# Nanobody variants against a nitrogenase-associated protein

The target, a nitrogenase-associated protein from Gammaproteobacteria: MTDLVFYEKPGCIGNKQQKAILRRLGVSLEVRDILSENWTAESLRSFFGNKAVPAWFNESAPQVKSGEINTDHLNETEALRLMVDQPILIKRPLMIYQSLKQSGFTVGPVLDYLGVNLNDGQKVETCPMSDQPCETVP

The starting binder, a 117-residue nanobody: QWQLVESGGGLVQAGGSLRLSCTASGFAVSKQPMGWYRQTAGNEREWVAFIYVGGGTRYADSVKGRFTISRDNAKNTVYLQMNSLKPEDTAVYYCAAFDSRTRELSWGQGTPVTVSS

Structure prediction before any mutation:
Amino acid sequence: MTDLVFYEKPGCIGNKQQKAILRRLGVSLEVRDILSENWTAESLRSFFGNKAVPAWFNESAPQVKSGEINTDHLNETEALRLMVDQPILIKRPLMIYQSLKQSGFTVGPVLDYLGVNLNDGQKVETCPMSDQPCETVP
Amino acid sequence: QWQLVESGGGLVQAGGSLRLSCTASGFAVSKQPMGWYRQTAGNEREWVAFIYVGGGTRYADSVKGRFTISRDNAKNTVYLQMNSLKPEDTAVYYCAAFDSRTRELSWGQGTPVTVSS
Repeated sequence: MTDLVFYEKPGCIGNKQQKAILRRLGVSLEVRDILSENWTAESLRSFFGNKAVPAWFNESAPQVKSGEINTDHLNETEALRLMVDQPILIKRPLMIYQSLKQSGFTVGPVLDYLGVNLNDGQKVETCPMSDQPCETVP
Repeated sequence: QWQLVESGGGLVQAGGSLRLSCTASGFAVSKQPMGWYRQTAGNEREWVAFIYVGGGTRYADSVKGRFTISRDNAKNTVYLQMNSLKPEDTAVYYCAAFDSRTRELSWGQGTPVTVSS
């Protein structure tokens, strides 16, 4: 019986801190590895809502930081195809709470419903390196 | 200065009911996740119930179907209606509020509940 499905990168310190916040609220988590999920464009699209395509991306992923992928030049179809091929590109966490879905531990339908306001909580880091353990800023 | 003040505890016979109240000051109960915990001597606090900003509720398995959390925004108060009480519900009950700024729970001083057989 889980309340919230939480897709993380295992070992990410930011994702660990985000899970701790949710558990303090009595939320039961089903934790999944975002890199191991069999994503499709359709299954991914619903997490992004009305966000512009660049906001769908893990800006800390090596391919994005290097400029190999320029998110400003992608349409939805291209972005989703890249993410299906390379899930590390997806902005984490992906969360499902009941029928609500959200990408990123920021303002969005899931955190709004729970009452987690993180405007001042931008100190909860997302994982800066997609293929390495995440670090927190002190 | 967030403050939470619980009331409504007392002695009740098994099968009876109590309603706990938690009045908040310094913040609006409508804007924070609110909950109840309980503690017996020598043990860690046990989560009982939460009510979220969107109105959803969640209960520990041991109280599901018997306890109901609710809030009254006009009175800035959260309630725990406890029905079909059992001796194992005997504890000190604490109101809790999640403070998104600190990412920690803030606690009241607690209200004792004793359920006699």

The site centers on two stretches of the target, R24 to V27 and Y113 to N117, each running from a helix into a loop. They offer hydrophobic side chains and exposed backbone, which the binder meets mainly with its CDR2 and CDR3 loops. Numbering is sequential along each chain and follows no antibody scheme.

All structures and outcomes here are computed, and none is measured in a lab. Each candidate is built on and compared with the current lead, initially the starting binder.

## G56R

Does G56R deserve priority when choosing binders to make? No, predicted binding falls. In CDR2, the backbone of G56 hydrogen-bonds to target Y113. Arginine makes its own bonds to Y113 and rests against it, but binder V53 loses its hold on target Y113 and L114, and binder Y52 loses target V27. Fitting the long side chain seems to disturb the rest of the loop.

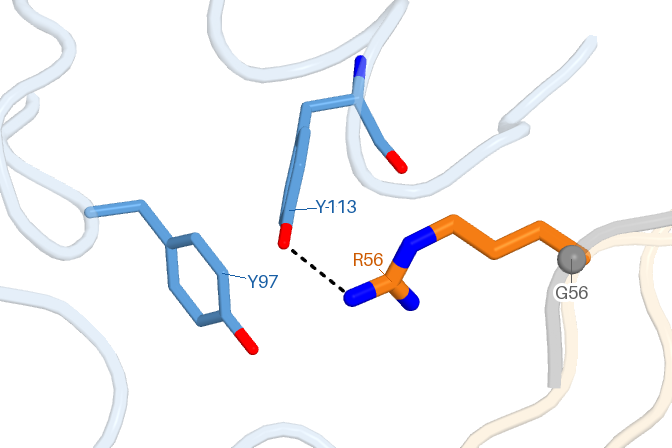
G56R near target Y97 and Y113, with the old binder laid onto the new pose, the old side chain gray, the new one orange and target residues blue. Only one of the repeated predictions is pictured each time, with dashes for its possible hydrogen bonds; the text follows the consensus of the predictions, so the two can differ.

## G56W, R58D and R103H

Do G56W, R58D and R103H together improve recognition of the target? No, predicted recognition is far worse. Originally, G56 bonds to target Y113, R58 forms a salt bridge with target D3, and R103 meets target I21, R24 and V124. The candidate has no reliable modelled pose, and the loss cannot be assigned to any single change.

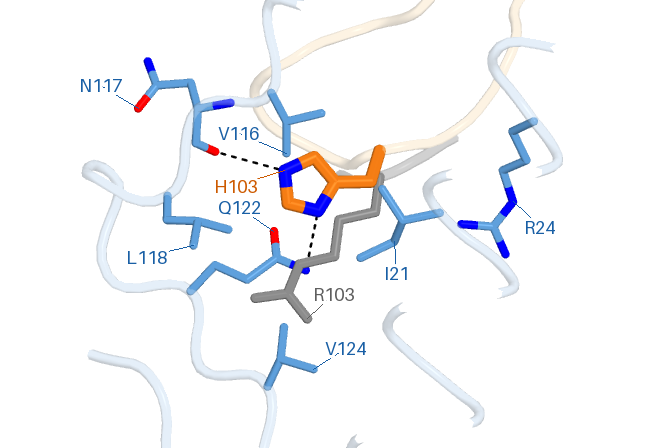
R103H, with target residues including I21, R24 and V124.

## V53Y

Would swapping the current lead for V53Y improve our hit? No, it is a large predicted setback. V53 in CDR2 lies against target L114 and G115 while pairing its backbone with that of target Y113. With tyrosine, no convincing complex emerges, perhaps because the ring is too large for so close an approach.

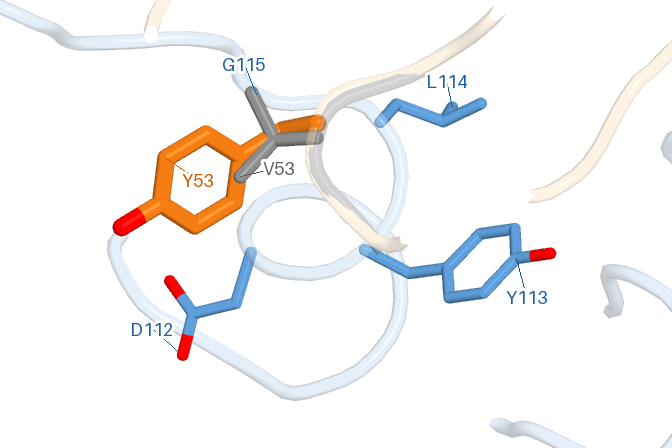
V53Y beside target D112, Y113, L114 and G115.

## V53Q

What is the predicted effect of V53Q on binding? Decline. Glutamine replaces valine's compact hydrophobic surface beside target L114 and G115 with a longer, polar chain, and the binder's placement becomes uncertain. Together with V53Y, this suggests a preference for a small nonpolar residue.

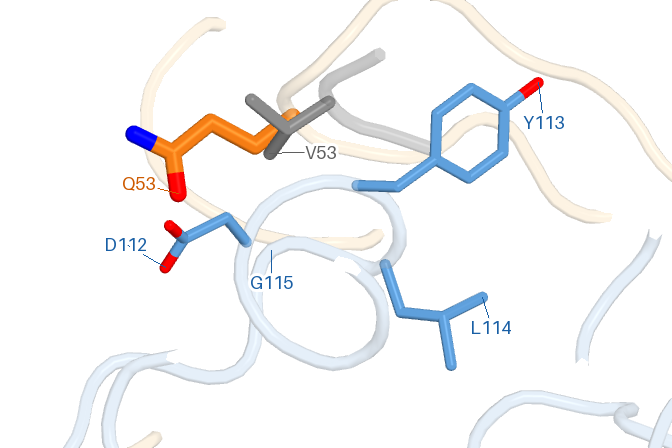
V53Q beside target residues D112 to G115.

## R103Y

How does R103Y compare with the current lead? It is predicted to bind comparably and is not kept. This CDR3 position retains its contact with target I21 and its backbone bond to target R24, while trading target V124 for L118. Binder S100 loses its hydrogen bond to target N117, and binder E104 its salt bridge to R24, with no evident net cost.

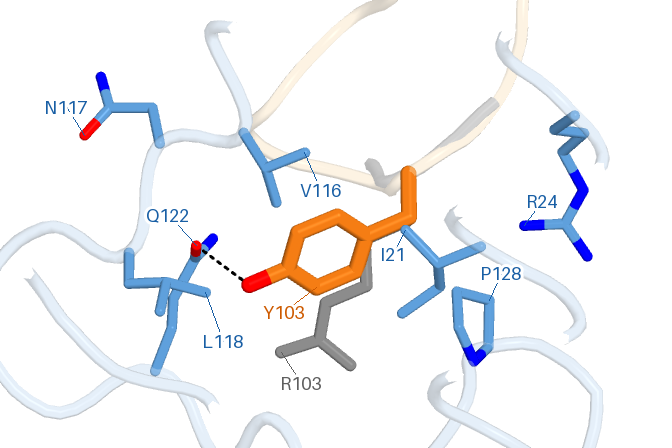
R103Y, with target residues including I21, R24 and L118.

## R58Y

Should R58Y move up the queue for production? No, predicted binding drops sharply. R58 in CDR2 pairs with target D3 and hydrogen-bonds to the backbone of target G26. Tyrosine removes the charge and adds a rigid ring. Either could matter, and without a dependable pose the two cannot be separated.

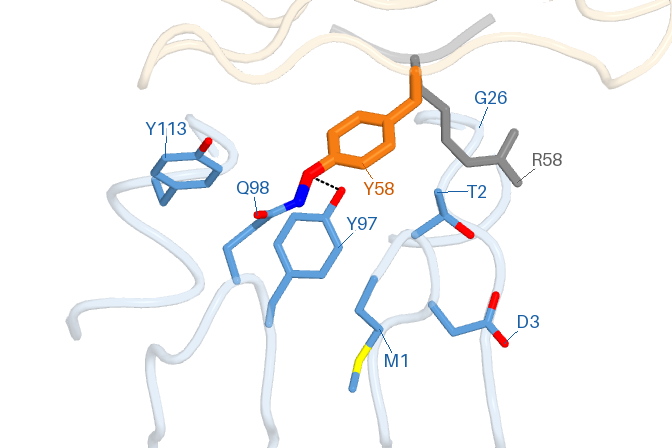
R58Y, with target residues including M1, D3 and G26.

## S100R

Does S100R improve recognition? No, predicted recognition is about the same, so serine stays. S100 in CDR3 touches target N117 and bonds to its backbone. Arginine gives up that bond but lies along target V116 and N117, while binder R103 picks up target L118. The added packing may offset the lost bond.

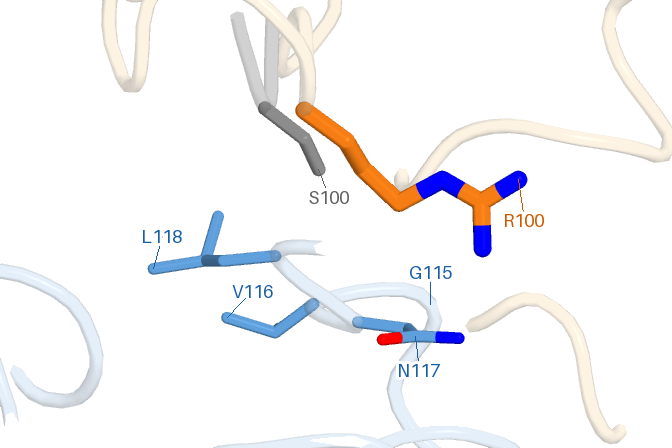
S100R beside target G115, V116, N117 and L118.

## G55M

Would G55M give us a better hit? No, a major setback is predicted. G55 in CDR2 only grazes target Y113, yet the methionine candidate cannot be placed with confidence. Contacts do not explain this, though the loop may need glycine's backbone freedom to turn.

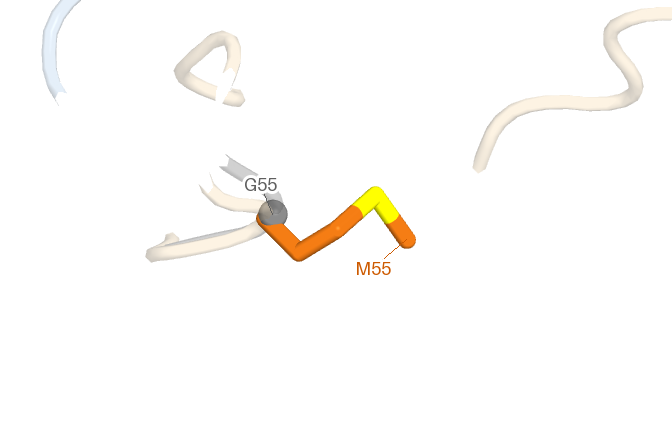
G55M, with no target residue close enough to draw.

## G56A, R103I and L105F

Which word describes the predicted binding effect of G56A, R103I and L105F together? Improvement. This candidate becomes the current lead.

A56 keeps the backbone bond to target Y113 and adds a methyl group against that residue. I103 retains target I21 and R24 but lets go of V124. In CDR3, where L105 scarcely reaches target R24, F105 settles against both R24 and target L25. Binder G54 also gains a bond to Y113, and binder S100 a contact with target V116. Fuller hydrophobic packing is a plausible cause, but no change can be credited alone.

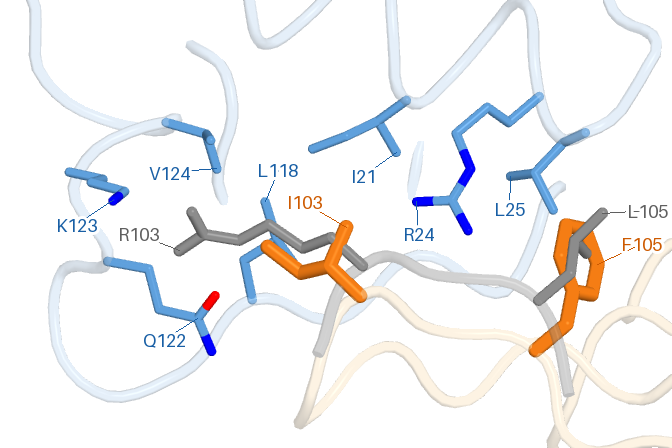
R103I and L105F, with target residues including I21, R24 and L25.

## R58S

How does the binder fare against the current lead after R58S? It is predicted to bind far better and takes over as the lead. Serine gives up the salt bridge to target D3 but keeps the bond to the backbone of target G26. Binder Y52 gains a bond to that backbone too, binder V53 pairs with the backbone of target L114, and binder A56 reaches target Y97, although binder S100 loses target V116.

A small residue probably lets CDR2 sit closer, which also fits the poor result with bulky tyrosine. A salt bridge can apparently be worth less than the room it occupies.

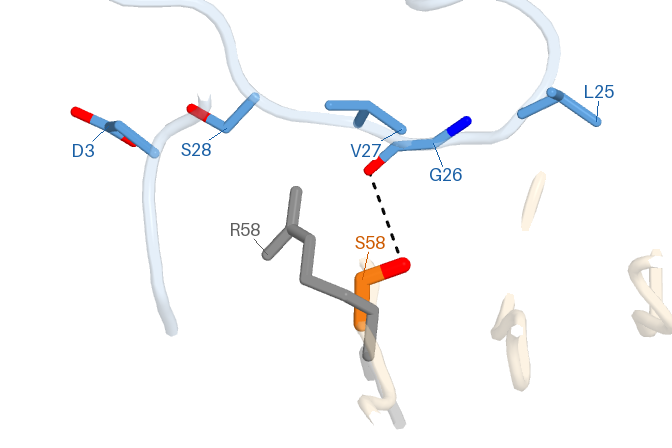
R58S near target D3 and L25 to S28.

## G55F

Is G55F worth prioritizing? No, binding is expected to fall. Like glycine, phenylalanine only brushes target Y113, and binder Y52 loses its bond to target G26. As with methionine, adding a side chain here may distort the CDR2 turn.

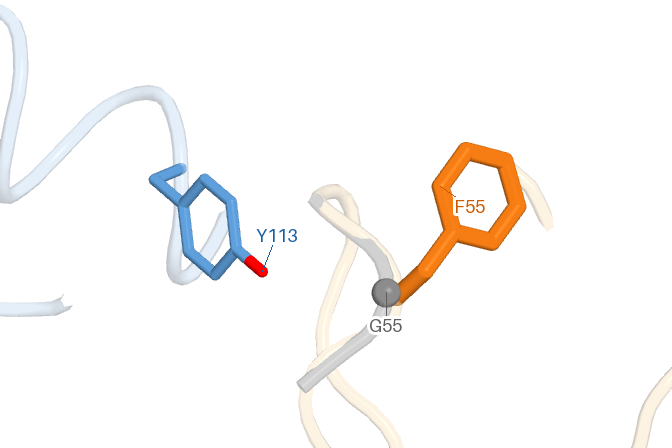
G55F beside target Y113.

## G54D

Does G54D help the binder recognize the target? No, modelled recognition worsens greatly. G54 in CDR2 hydrogen-bonds to target Y113 through its backbone, and the aspartate candidate has no trustworthy pose. A charged side chain may crowd this close contact or disfavor the backbone shape it requires.

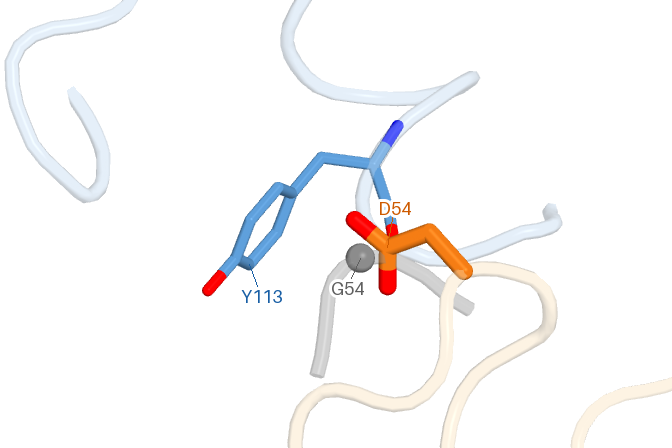
G54D beside target Y113.

## F50E

Would replacing the current lead with F50E improve the hit? No, the predicted setback is severe. F50 in CDR2 covers target L25, and with glutamate the binding geometry is unresolved. The likely cost is losing an aromatic surface and putting a charge next to a hydrophobic leucine.

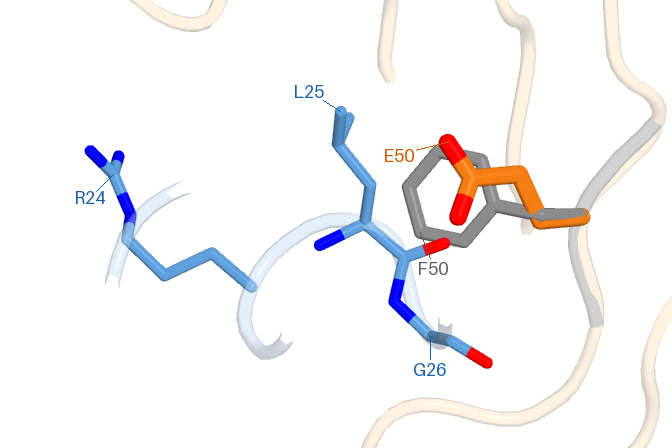
F50E laid onto the earlier design's pose, near target R24, L25 and G26.

## P33I

What does P33I bring to predicted binding? Improvement. The change joins the current lead. Proline in CDR1 touches target L25 and G115, and isoleucine keeps these while reaching target L114. Binder F50 gains target G26, and binder Y52 and S58 gain target M1. In exchange, Y52 stops packing against L25, and binder S100 loses a bond to the G115 backbone. The branched side chain appears to fill the space between the target's leucines more fully.

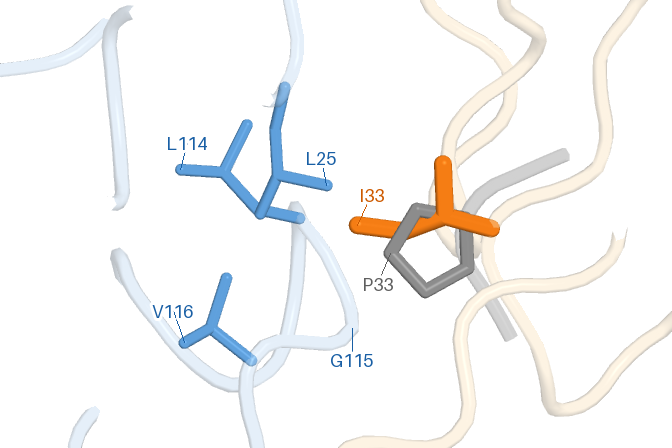
P33I near target L25, L114, G115 and V116.

## T57V

Where does T57V stand relative to the current lead? Predicted binding is comparable, and threonine is retained. Either residue at this CDR2 position makes only glancing contact with target M1, so exchanging a hydroxyl for a methyl probably matters little. Binder I103 picks up a contact with target I21 without evident benefit.

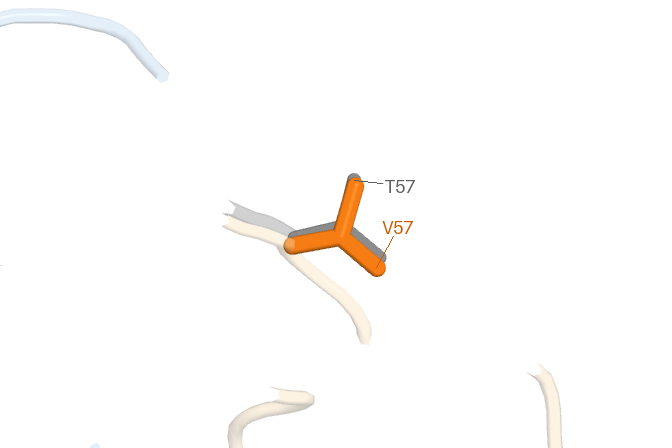
T57V, with no target residue near enough to show.

## I103V

Should I103V be made ahead of the current lead? There is no particular reason, as predicted binding is essentially unchanged, and isoleucine stays. The shorter valine loses target L118 but keeps the backbone bond to target R24. As with R103Y, the backbone seems to matter more here than the exact side chain.

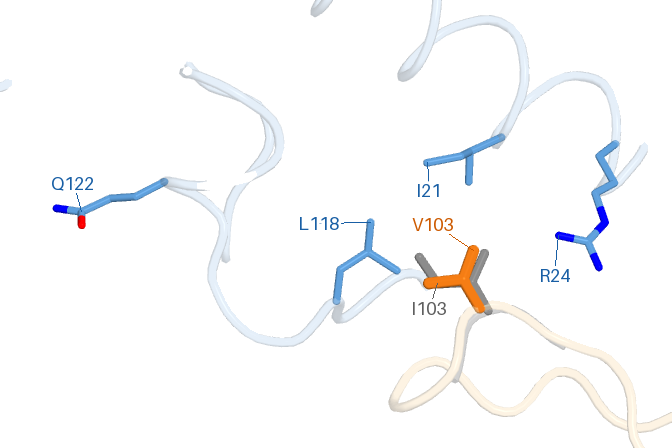
I103V near target I21, R24, L118 and Q122.

## Y52F, S58T and F105Y

Do Y52F, S58T and F105Y confer better recognition? No, predicted recognition is much worse, and none is kept. Without its hydroxyl, F52 still packs against the target but cannot bond to the backbone of target L25 and G26. T58 keeps target M1 and both touches and bonds to G26. Y105 has no stable contact, whereas F105 covers target R24 and L25. Binder I103 and E104 also lose their links to R24, and binder F50 loses G26. Each change looks conservative, and their shares of the loss cannot be separated.

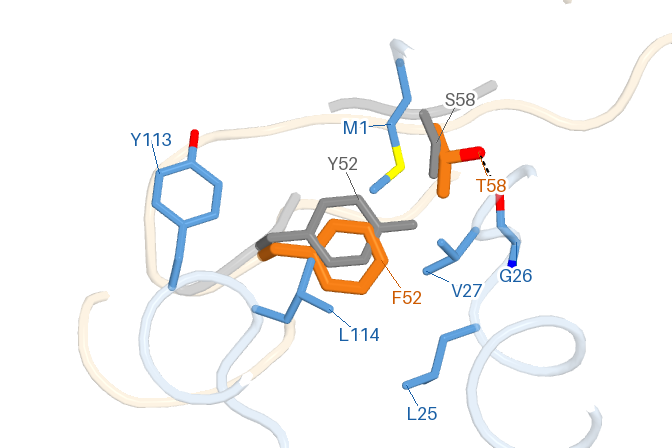
Y52F and S58T, with target residues including M1, L25, G26 and V27.

## The overall lead

The best design carries P33I, G56A, R58S, R103I and L105F. It has a confidently modelled interface and is predicted to bind far better than the start.

Its sequence: QWQLVESGGGLVQAGGSLRLSCTASGFAVSKQIMGWYRQTAGNEREWVAFIYVGGATSYADSVKGRFTISRDNAKNTVYLQMNSLKPEDTAVYYCAAFDSRTIEFSWGQGTPVTVSS

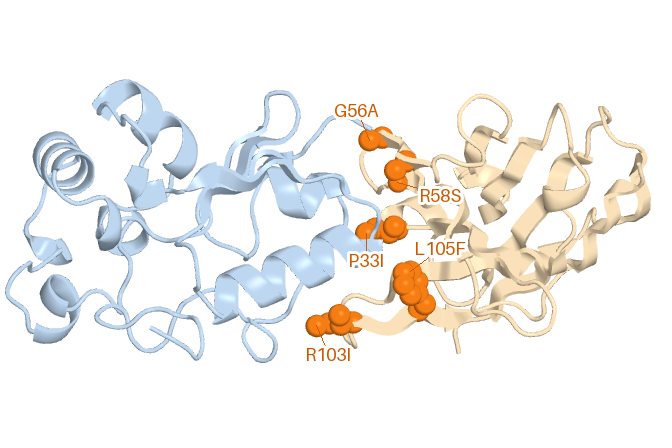
The final complex, with the target pale blue, the binder pale orange and side chains that differ from the start as orange spheres.

## What this target wants from a binder

The predictions favor hydrophobic cover over target L25 and L114. Binder I33 spans both, aromatic F50, F98 and F105 gather around L25, and Y52 and V53 meet L114.

They also favor a compact CDR2 that bonds to the target's backbone. Binder Y52 offers its hydroxyl to target L25 and G26, while the backbones of binder V53, G54 and A56 engage target Y113. The preferred pattern is valine at 53, glycines at 54 and 55, and small residues at 56 and 58, with serine at 58 giving the clearest predicted gain.

In CDR3, target R24 is held by the backbone of binder I103, the negative charge of E104 and the ring of F105. Binder positions 57, 100 and 103 tolerate the single changes tried. The predictions argue against long or bulky side chains at binder positions 53, 55, 56 and 58, acidic residues at 50 and 54, and the combination of Y52F, S58T and F105Y.